The target was a SnoaL-like polyketide cyclase family protein from Mycobacteriales.

Target sequence: MSSTTAHLANYPARYFAAWNQRDIDVALAVIADDIEWIDPSLPEPLTDRAGAKWFFESAWAAFPDIVFEPVGQPLVDERLGRVAHEWVMRGNYTGSGFPPGVEPTGNRFELGGCDVWNVDASGRAVRVRAFYDAGDFVRQLGLA

Starting minibinder sequence: MTLREYFRERLEEIIRRARKLGNKELEERAKRAKRKLERPSSRYEWAAFAISIAKEVKKLKSELEEEEA

Modelled complex:
């Protein structure tokens, strides 16, 4: 395994650890300042560090026990500087996200998906693209 | 599928079914929700907006199904 391939293959674990530790400093350390972050629950890509910070904190506020569990091994595309990894996301909708005044349902969720990351030489994602069924997520949350 | 796409599809189906029933009030409420859904929004507005739309879609669907029964 080349050092570039090993570098890419190690990224998803760092990303999942950031989410699972719920530590904003750890999370922002795996994300580039000019990140492009595409997620099915977002109306448009996030394009900066402030957006990424907001996204992490909003998710943790709504889902204080959210965890991502990796499925299998990462899939590396060394030529394009990217890596993909399948996951299962679990948690309970017990906290208030945005907006104020919306009560959490208390519902448990469990949802499979996959992320694809482009990773720079410093080990930070310059692009995150999440793939999952947001409709299924909303149904599990009790919101549709 | 994104949340916007998900709710768009649900609202379009509600519009079609409301038309078939001849229920102009339900049709117009669903169209109004769809126009709100299609407007550009910041990430800060979206969370509030997405939840508000989800609740309206659920309510419209329930009313539609009650009439079809």
């Amino acid at each position: 395994m080349s050092s570039t391939t090993a570098h890419l293959a190690n990224y998803p674990a760092r990303y999942f650890a950031a989410w699972n530790q719920r530590d904003i400093d750890v999370a922002l350390a795996v994300i580039a300042d000019d990140i492009e972050w595409i997620d099915p629950s977002l109306p448009e890509p996030l394009t900066d560090r402030a957006g990424a910070k907001w996204f992490f904190e909003s998710a943790w506020a709504a889902f204080p026990d959210i965890v991502f569990e990796p499925v299998g091994q990462p899939l590396v595309d060394e030529r394009l500087g990217r890596v993909a990894h399948e996951w299962v996301m679990r948690g309970n909708y017990t906290g208030s996200g945005f907006p104020p005044g919306v009560e959490p349902t208390g519902n448990r969720f469990e949802l499979g998906g996959c992320d694809v990351w482009n990773v720079d030489a410093s080990g930070r994602a310059v692009r995150v693209r999440a793939f999952y069924d947001a409709g299924d997520f909303v149904r599990q949350l009790g919101l549709a | 599928m994104t949340l916007r796409e998900y709710f768009r599809e649900r609202l379009e189906e509600i519009i079609r079914r409301a038309r078939k029933l001849g229920n102009k009030e339900l049709e117009e409420r669903a169209k109004r929700a769809k126009r709100k859904l299609e407007r550009p929004s910041s990430r800060y507005e979206w969370a509030a907006f997405a939840i508000s739309i989800a609740k309206e879609v659920k309510k419209l669907k329930s009313e539609l199904e009650e009439e079809e029964a």

All structures were modeled rather than measured, so every effect on binding is a prediction.

## Mutant 1: positions 6 and 54

The binder received two substitutions, Y to F at position 6 in helix 1 and A to V at position 54 in helix 3. Neither original residue had definable contacts, because the starting design could not be placed reliably on the target.

The mutant scored above the start and became the template. F6 lay against target G135, V138, R139 and A144, while V54 met target L143. Both substitutions increased hydrophobicity, which probably suited this largely nonpolar patch, although their contributions could not be separated.

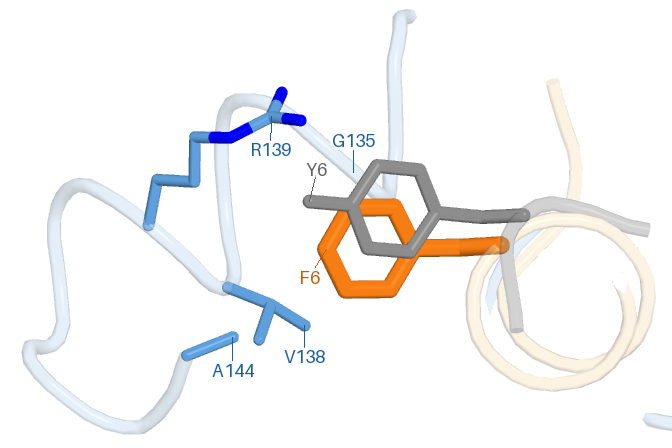
Y to F at position 6 near target G135, V138, R139 and A144, with the old side chain gray, the new one orange and target residues blue. These views use one predicted model apiece and draw its polar contacts as dashes; the text goes by what most predictions agree on, which may be fewer bonds.

## Mutant 2: position 44

In helix 3, Y was changed to K at position 44. The tyrosine had rested against target W54.

The substitution was predicted to be harmless but no help, and the template was retained. Lysine made no stable contact with the target, suggesting that the aromatic pairing had contributed little.

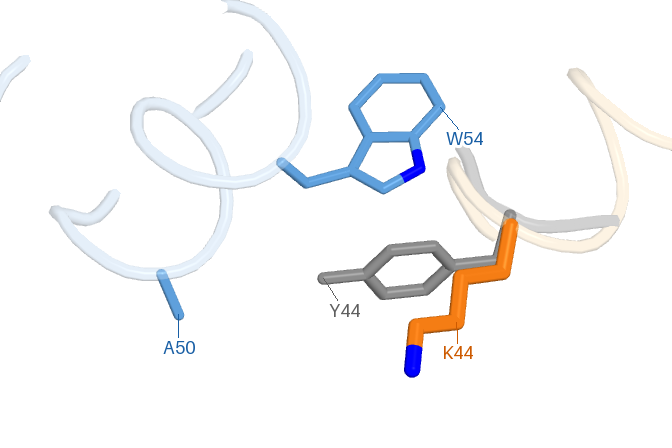
Y to K at position 44, with target A50 and W54.

## Mutant 3: position 10

The next substitution was R to K at position 10 in helix 1, where the arginine sat close to the similarly charged target R139.

The mutant scored level with the template and was set aside. Lysine kept a positive charge near R139, so any repulsion presumably persisted.

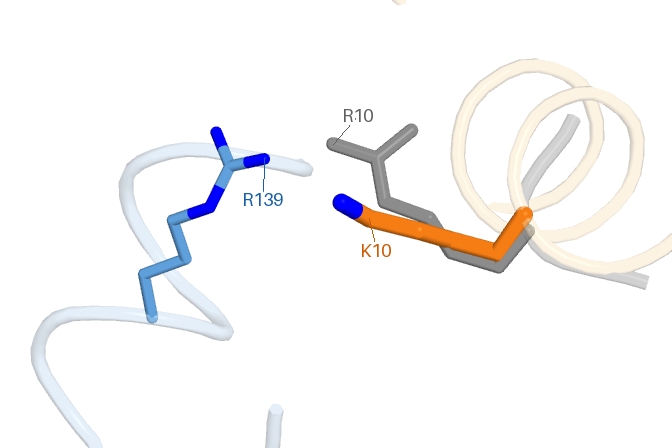
R to K at position 10, beside target R139.

## Mutant 4: positions 6 and 48

This mutant combined F to M at position 6 with A to Q at position 48 in helix 3. F6 had covered target G135, V138, R139 and A144, whereas A48 only grazed target P99.

The calculation strongly disfavored the pair, and both were dropped. The binder no longer had a well-defined placement. Flexible methionine may have been a poor substitute for a flat ring, or glutamine may have crowded the P99 loop.

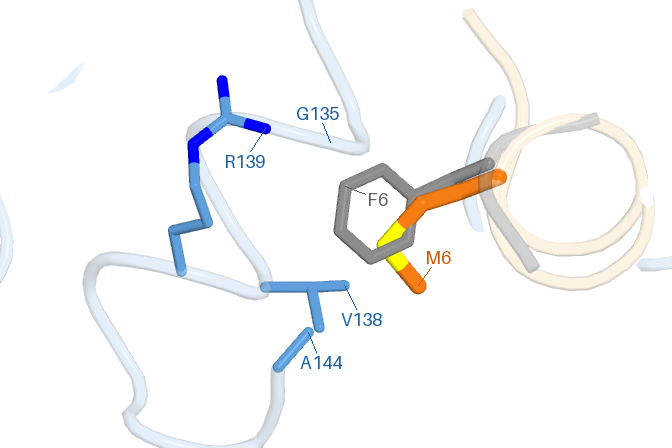
F to M at position 6, with target G135, V138, R139 and A144.

## Mutant 5: position 55

K was replaced by L at position 55 in helix 3. The lysine had leaned on target V102.

The calculation was indifferent, and K55 stayed. Leucine found no lasting partner on the target. Extra hydrophobicity apparently offered little where the side chain did not settle against the surface.

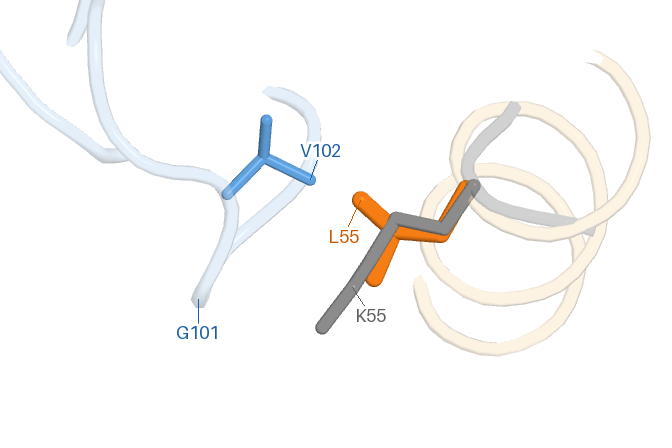
K to L at position 55, with target G101 and V102.

## Mutant 6: position 2

In the binder's N-terminal loop, T was changed to E at position 2. The threonine had contacted target P40.

Predicted to be harmful, the substitution was not kept. The model could no longer place the binder with confidence. A carboxylate was probably ill suited to a site beside a proline ring, especially with acidic D39 next along the target chain.

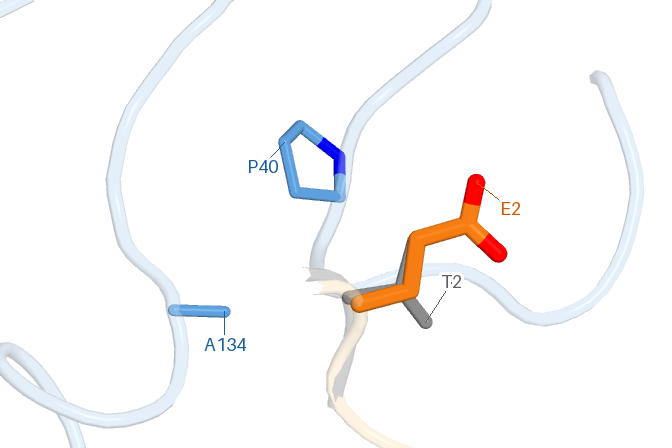
T to E at position 2, with target P40 and A134.

## Mutant 7: positions 3 and 58

The substitutions were L to K at position 3 in helix 1 and K to D at position 58 in helix 3. L3 had formed a main-chain hydrogen bond with target P40 and nestled against target S41 and V138. K58 had hydrogen-bonded to the backbone of target G142 and touched target L143.

This mutant scored far below the template and was discarded. No reliable binding arrangement emerged. Lysine would have brought charge into a nonpolar contact, and aspartate could not have donated a hydrogen bond to a backbone carbonyl. Either might have explained the loss.

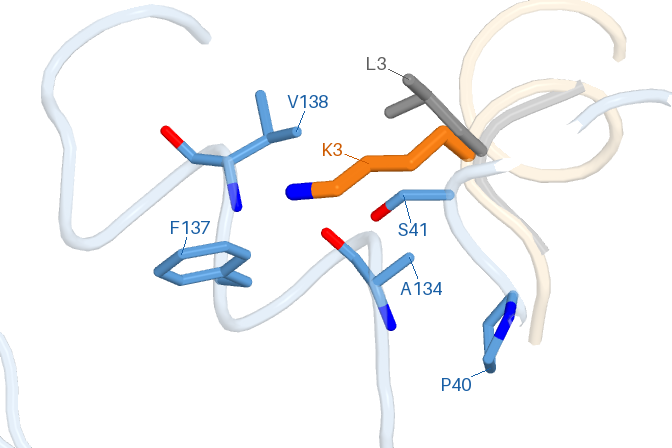
L to K at position 3, laid onto the earlier design's pose, with target P40, S41, A134, F137 and V138.

## Mutant 8: positions 3 and 51

Here L to M at position 3 accompanied I to G at position 51 in helix 3. L3 had engaged target P40, S41 and V138, and I51 had pressed against target G101 and V102.

The calculation favored the combination, which became the template. M3 preserved the leucine's contacts, including the main-chain hydrogen bond. G51 only brushed target P99, P100 and V102, and binder F7 now reached target V138. Removing bulk may have let the helices settle more comfortably, though the methionine could also have contributed.

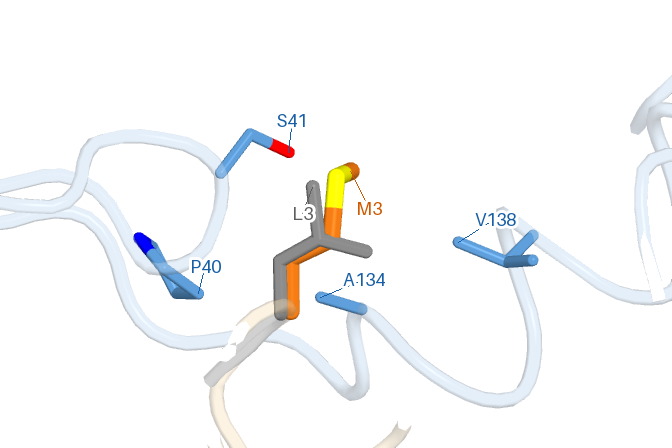
L to M at position 3, with target P40, S41, A134 and V138.

## Mutant 9: positions 43 and 47

Helix 3 received R to P at position 43 and A to M at position 47. R43 had contacted target L46, G51 and W54 and formed a salt bridge with target D48. A47 had touched target W54 and P100.

Together the substitutions were predicted to be helpful, and both were carried forward. Binder P43 lay against target E44 and L46, without the salt bridge. M47 reached target W54, F98, P99 and P100, and binder Y44 gained contact with W54. Methionine plausibly filled space among these rings that alanine had left empty, while proline is often well tolerated at the start of a helix. Neither was tested alone.

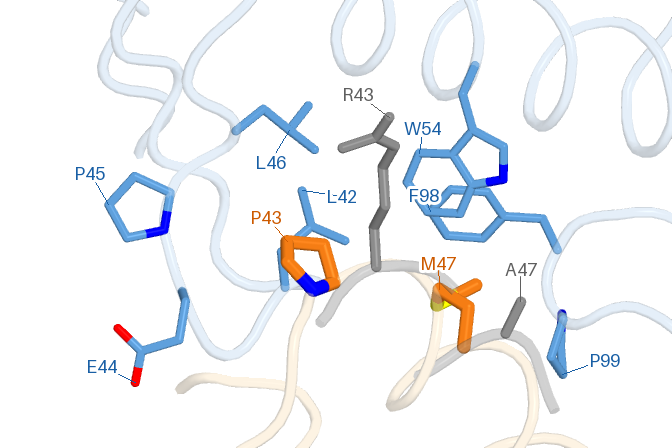
R to P at position 43 and A to M at position 47, with target L42, E44, P45, L46, W54, F98 and P99.

## Mutant 10: position 51

G was changed to Y at position 51, where glycine had made only glancing contact with target P99, P100 and V102.

The mutant scored below the template, so glycine remained. Tyrosine lay against target G101 and V102, as isoleucine once had, but binder K55 lost a hydrogen bond to the G101 backbone. A bulky side chain seemed to obstruct the approach to this loop, even while making contacts of its own.

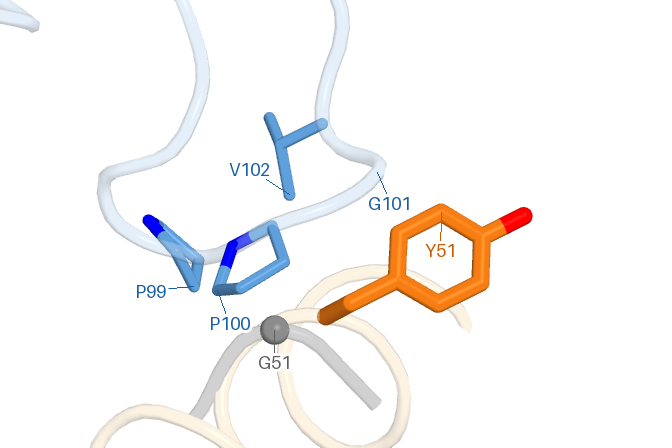
G to Y at position 51, with target P99, P100, G101 and V102.

## Mutant 11: position 46

The substitution was W to F at position 46 in helix 3. The tryptophan had rested on target P43.

Phenylalanine was favored by the calculation and entered the template. It touched the same proline, so the contacts did not explain the gain. The smaller ring may simply have fitted better.

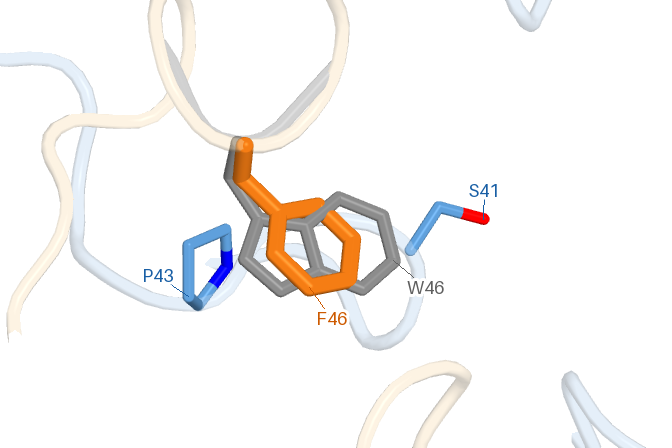
W to F at position 46, with target S41 and P43.

## Mutant 12: positions 2 and 50

This mutant paired T to F at position 2 with A to V at position 50 in helix 3. T2 had touched target P40, and A50 target P99.

The pair was predicted to be neutral and was not adopted. Both new residues kept the same partners, while binder M1 lost contact with target G135 and binder Y44 lost a hydrogen bond to the backbone of target G51. Gains and losses may have canceled.

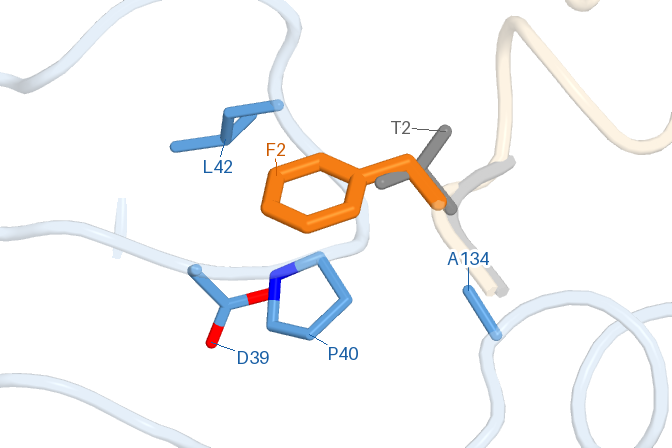
T to F at position 2, with target D39, P40, L42 and A134.

## Mutant 13: position 50

A was changed to I at position 50, again replacing the methyl group that faced target P99.

The mutant scored above the template and replaced it. Isoleucine still contacted P99, probably covering more of its ring. The gain came even though binder P43 lost contact with target E44 and binder Y44 lost its hydrogen bond to target G51. Whether valine alone would have helped remained unknown.

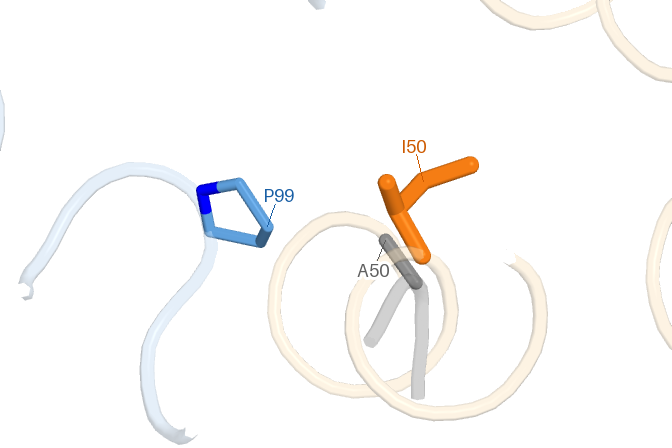
A to I at position 50, beside target P99.

## Mutant 14: positions 10, 44 and 58

Three substitutions were combined: R to E at position 10, Y to P at position 44 and K to R at position 58. R10 had been near target R139, Y44 had touched target W54, and K58 had hydrogen-bonded to target G142 while contacting target L143.

The set was predicted to be helpful and became the template. E10 only skimmed R139 and A144 of the target, P44 met W54, and R58 kept the G142 backbone bond without the L143 contact. Binder P43 gained contact with target P43, and binder V54 and K55 with target V102. Relief of charge repulsion at position 10 was plausible, but no single substitution could be credited.

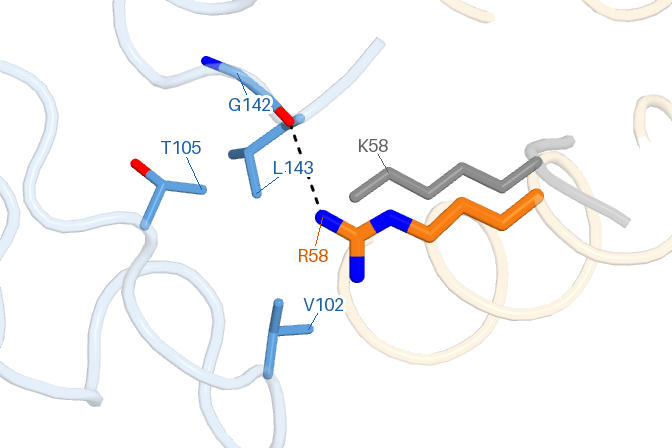
K to R at position 58, with target V102, T105, G142 and L143.

## Mutant 15: positions 43 and 46

The substitutions were P to W at position 43 and F to T at position 46. The binder's proline had contacted target P43, L46 and W54, and F46 had also lain on target P43.

The calculation strongly disfavored this mutant, and the template stood. W43 touched target L46, G51 and W54, while T46 still met target P43. Binder I50 also reached that proline, and binder R4 formed a salt bridge with target E44. These additions evidently did not compensate for what was lost, perhaps the aromatic cover at position 46 or the compact fit at position 43.

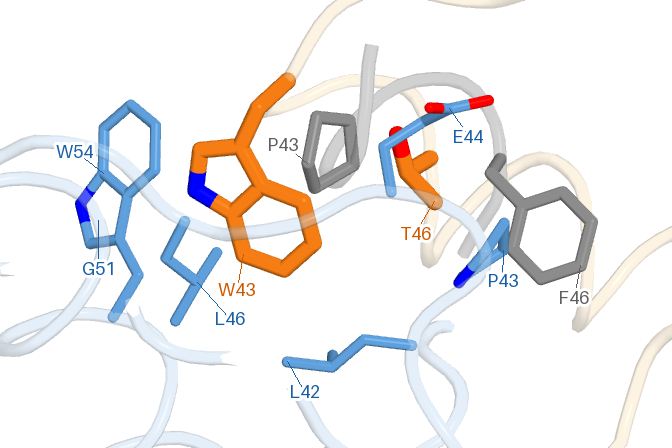
P to W at position 43 and F to T at position 46, with the old binder laid onto the new pose near target L42, P43, E44, L46, G51 and W54.

## Mutant 16: positions 3, 6 and 55

This mutant carried M to P at position 3, F to Y at position 6 and K to R at position 55. On the target, M3 had engaged P40, S41 and V138, and F6 had covered G135, V138, R139 and A144. K55 had hydrogen-bonded to the G101 backbone and touched V102.

The combination was predicted to be very harmful and was rejected. P3 contacted target S41, A134 and V138 but, lacking an amide hydrogen, could not donate a bond to P40. Y6 hydrogen-bonded to the A144 backbone, and R55 kept only the G101 bond. Binder M1 gained a main-chain bond with target G135, and binder F7 and V57 reached A144, but T2 left P40 and R58 lost its G142 bond. Disrupted anchoring at both ends was a likely cause, though the substitutions were not separated.

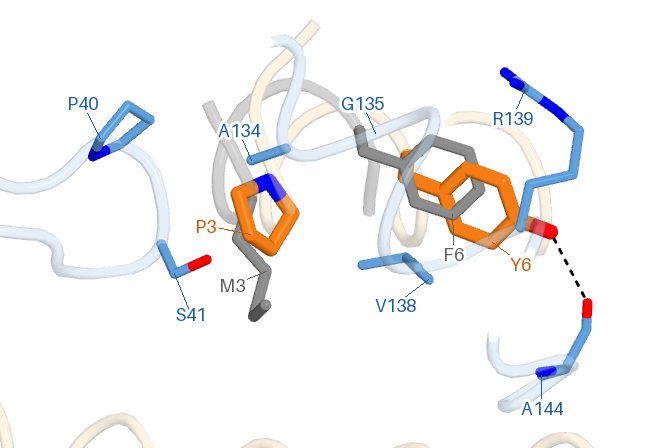
F to Y at position 6 and M to P at position 3, with target P40, S41, A134, G135, V138, R139 and A144.

## What the predictions favored

Mutant 14 was the best design overall, scoring far above the start with a confidently modeled interface.

Final sequence: MTMREFFREELEEIIRRARKLGNKELEERAKRAKRKLERPSSPPEFMAFIGSIVKEVRKLKSELEEEEA

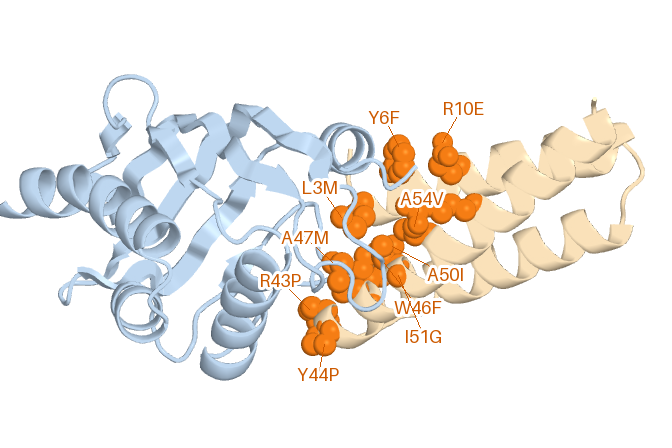
The final complex, with the target pale blue, the binder pale orange and side chains that differ from the start as orange spheres.

The predictions favored a mostly nonpolar interface secured by hydrogen bonds to the target's backbone. At the binder's N-terminus, the main chains of M1 and M3 bonded to target A134 and P40, while M3, F6 and F7 gathered around target V138. The preferred designs had an uncharged residue at position 2, methionine at 3, phenylalanine at 6 and no positive charge at 10.

In helix 3, they had compact prolines at 43 and 44 near target W54, phenylalanine at 46 on target P43, and methionine at 47 and isoleucine at 50 against the target's P99 loop. Glycine at 51 left room for that loop, and valine at 54 met target V102 and L143. K55 and R58 supplied hydrogen bonds to target G101 and G142, although positions 44 and 55 had tolerated other residues.

The clearest things to avoid were glutamate at 2 and a bulky ring at 51. Lysine or proline at 3, methionine or tyrosine at 6, tryptophan at 43, threonine at 46, glutamine at 48, arginine at 55 and aspartate at 58 were suspect, but appeared only in disfavored combinations.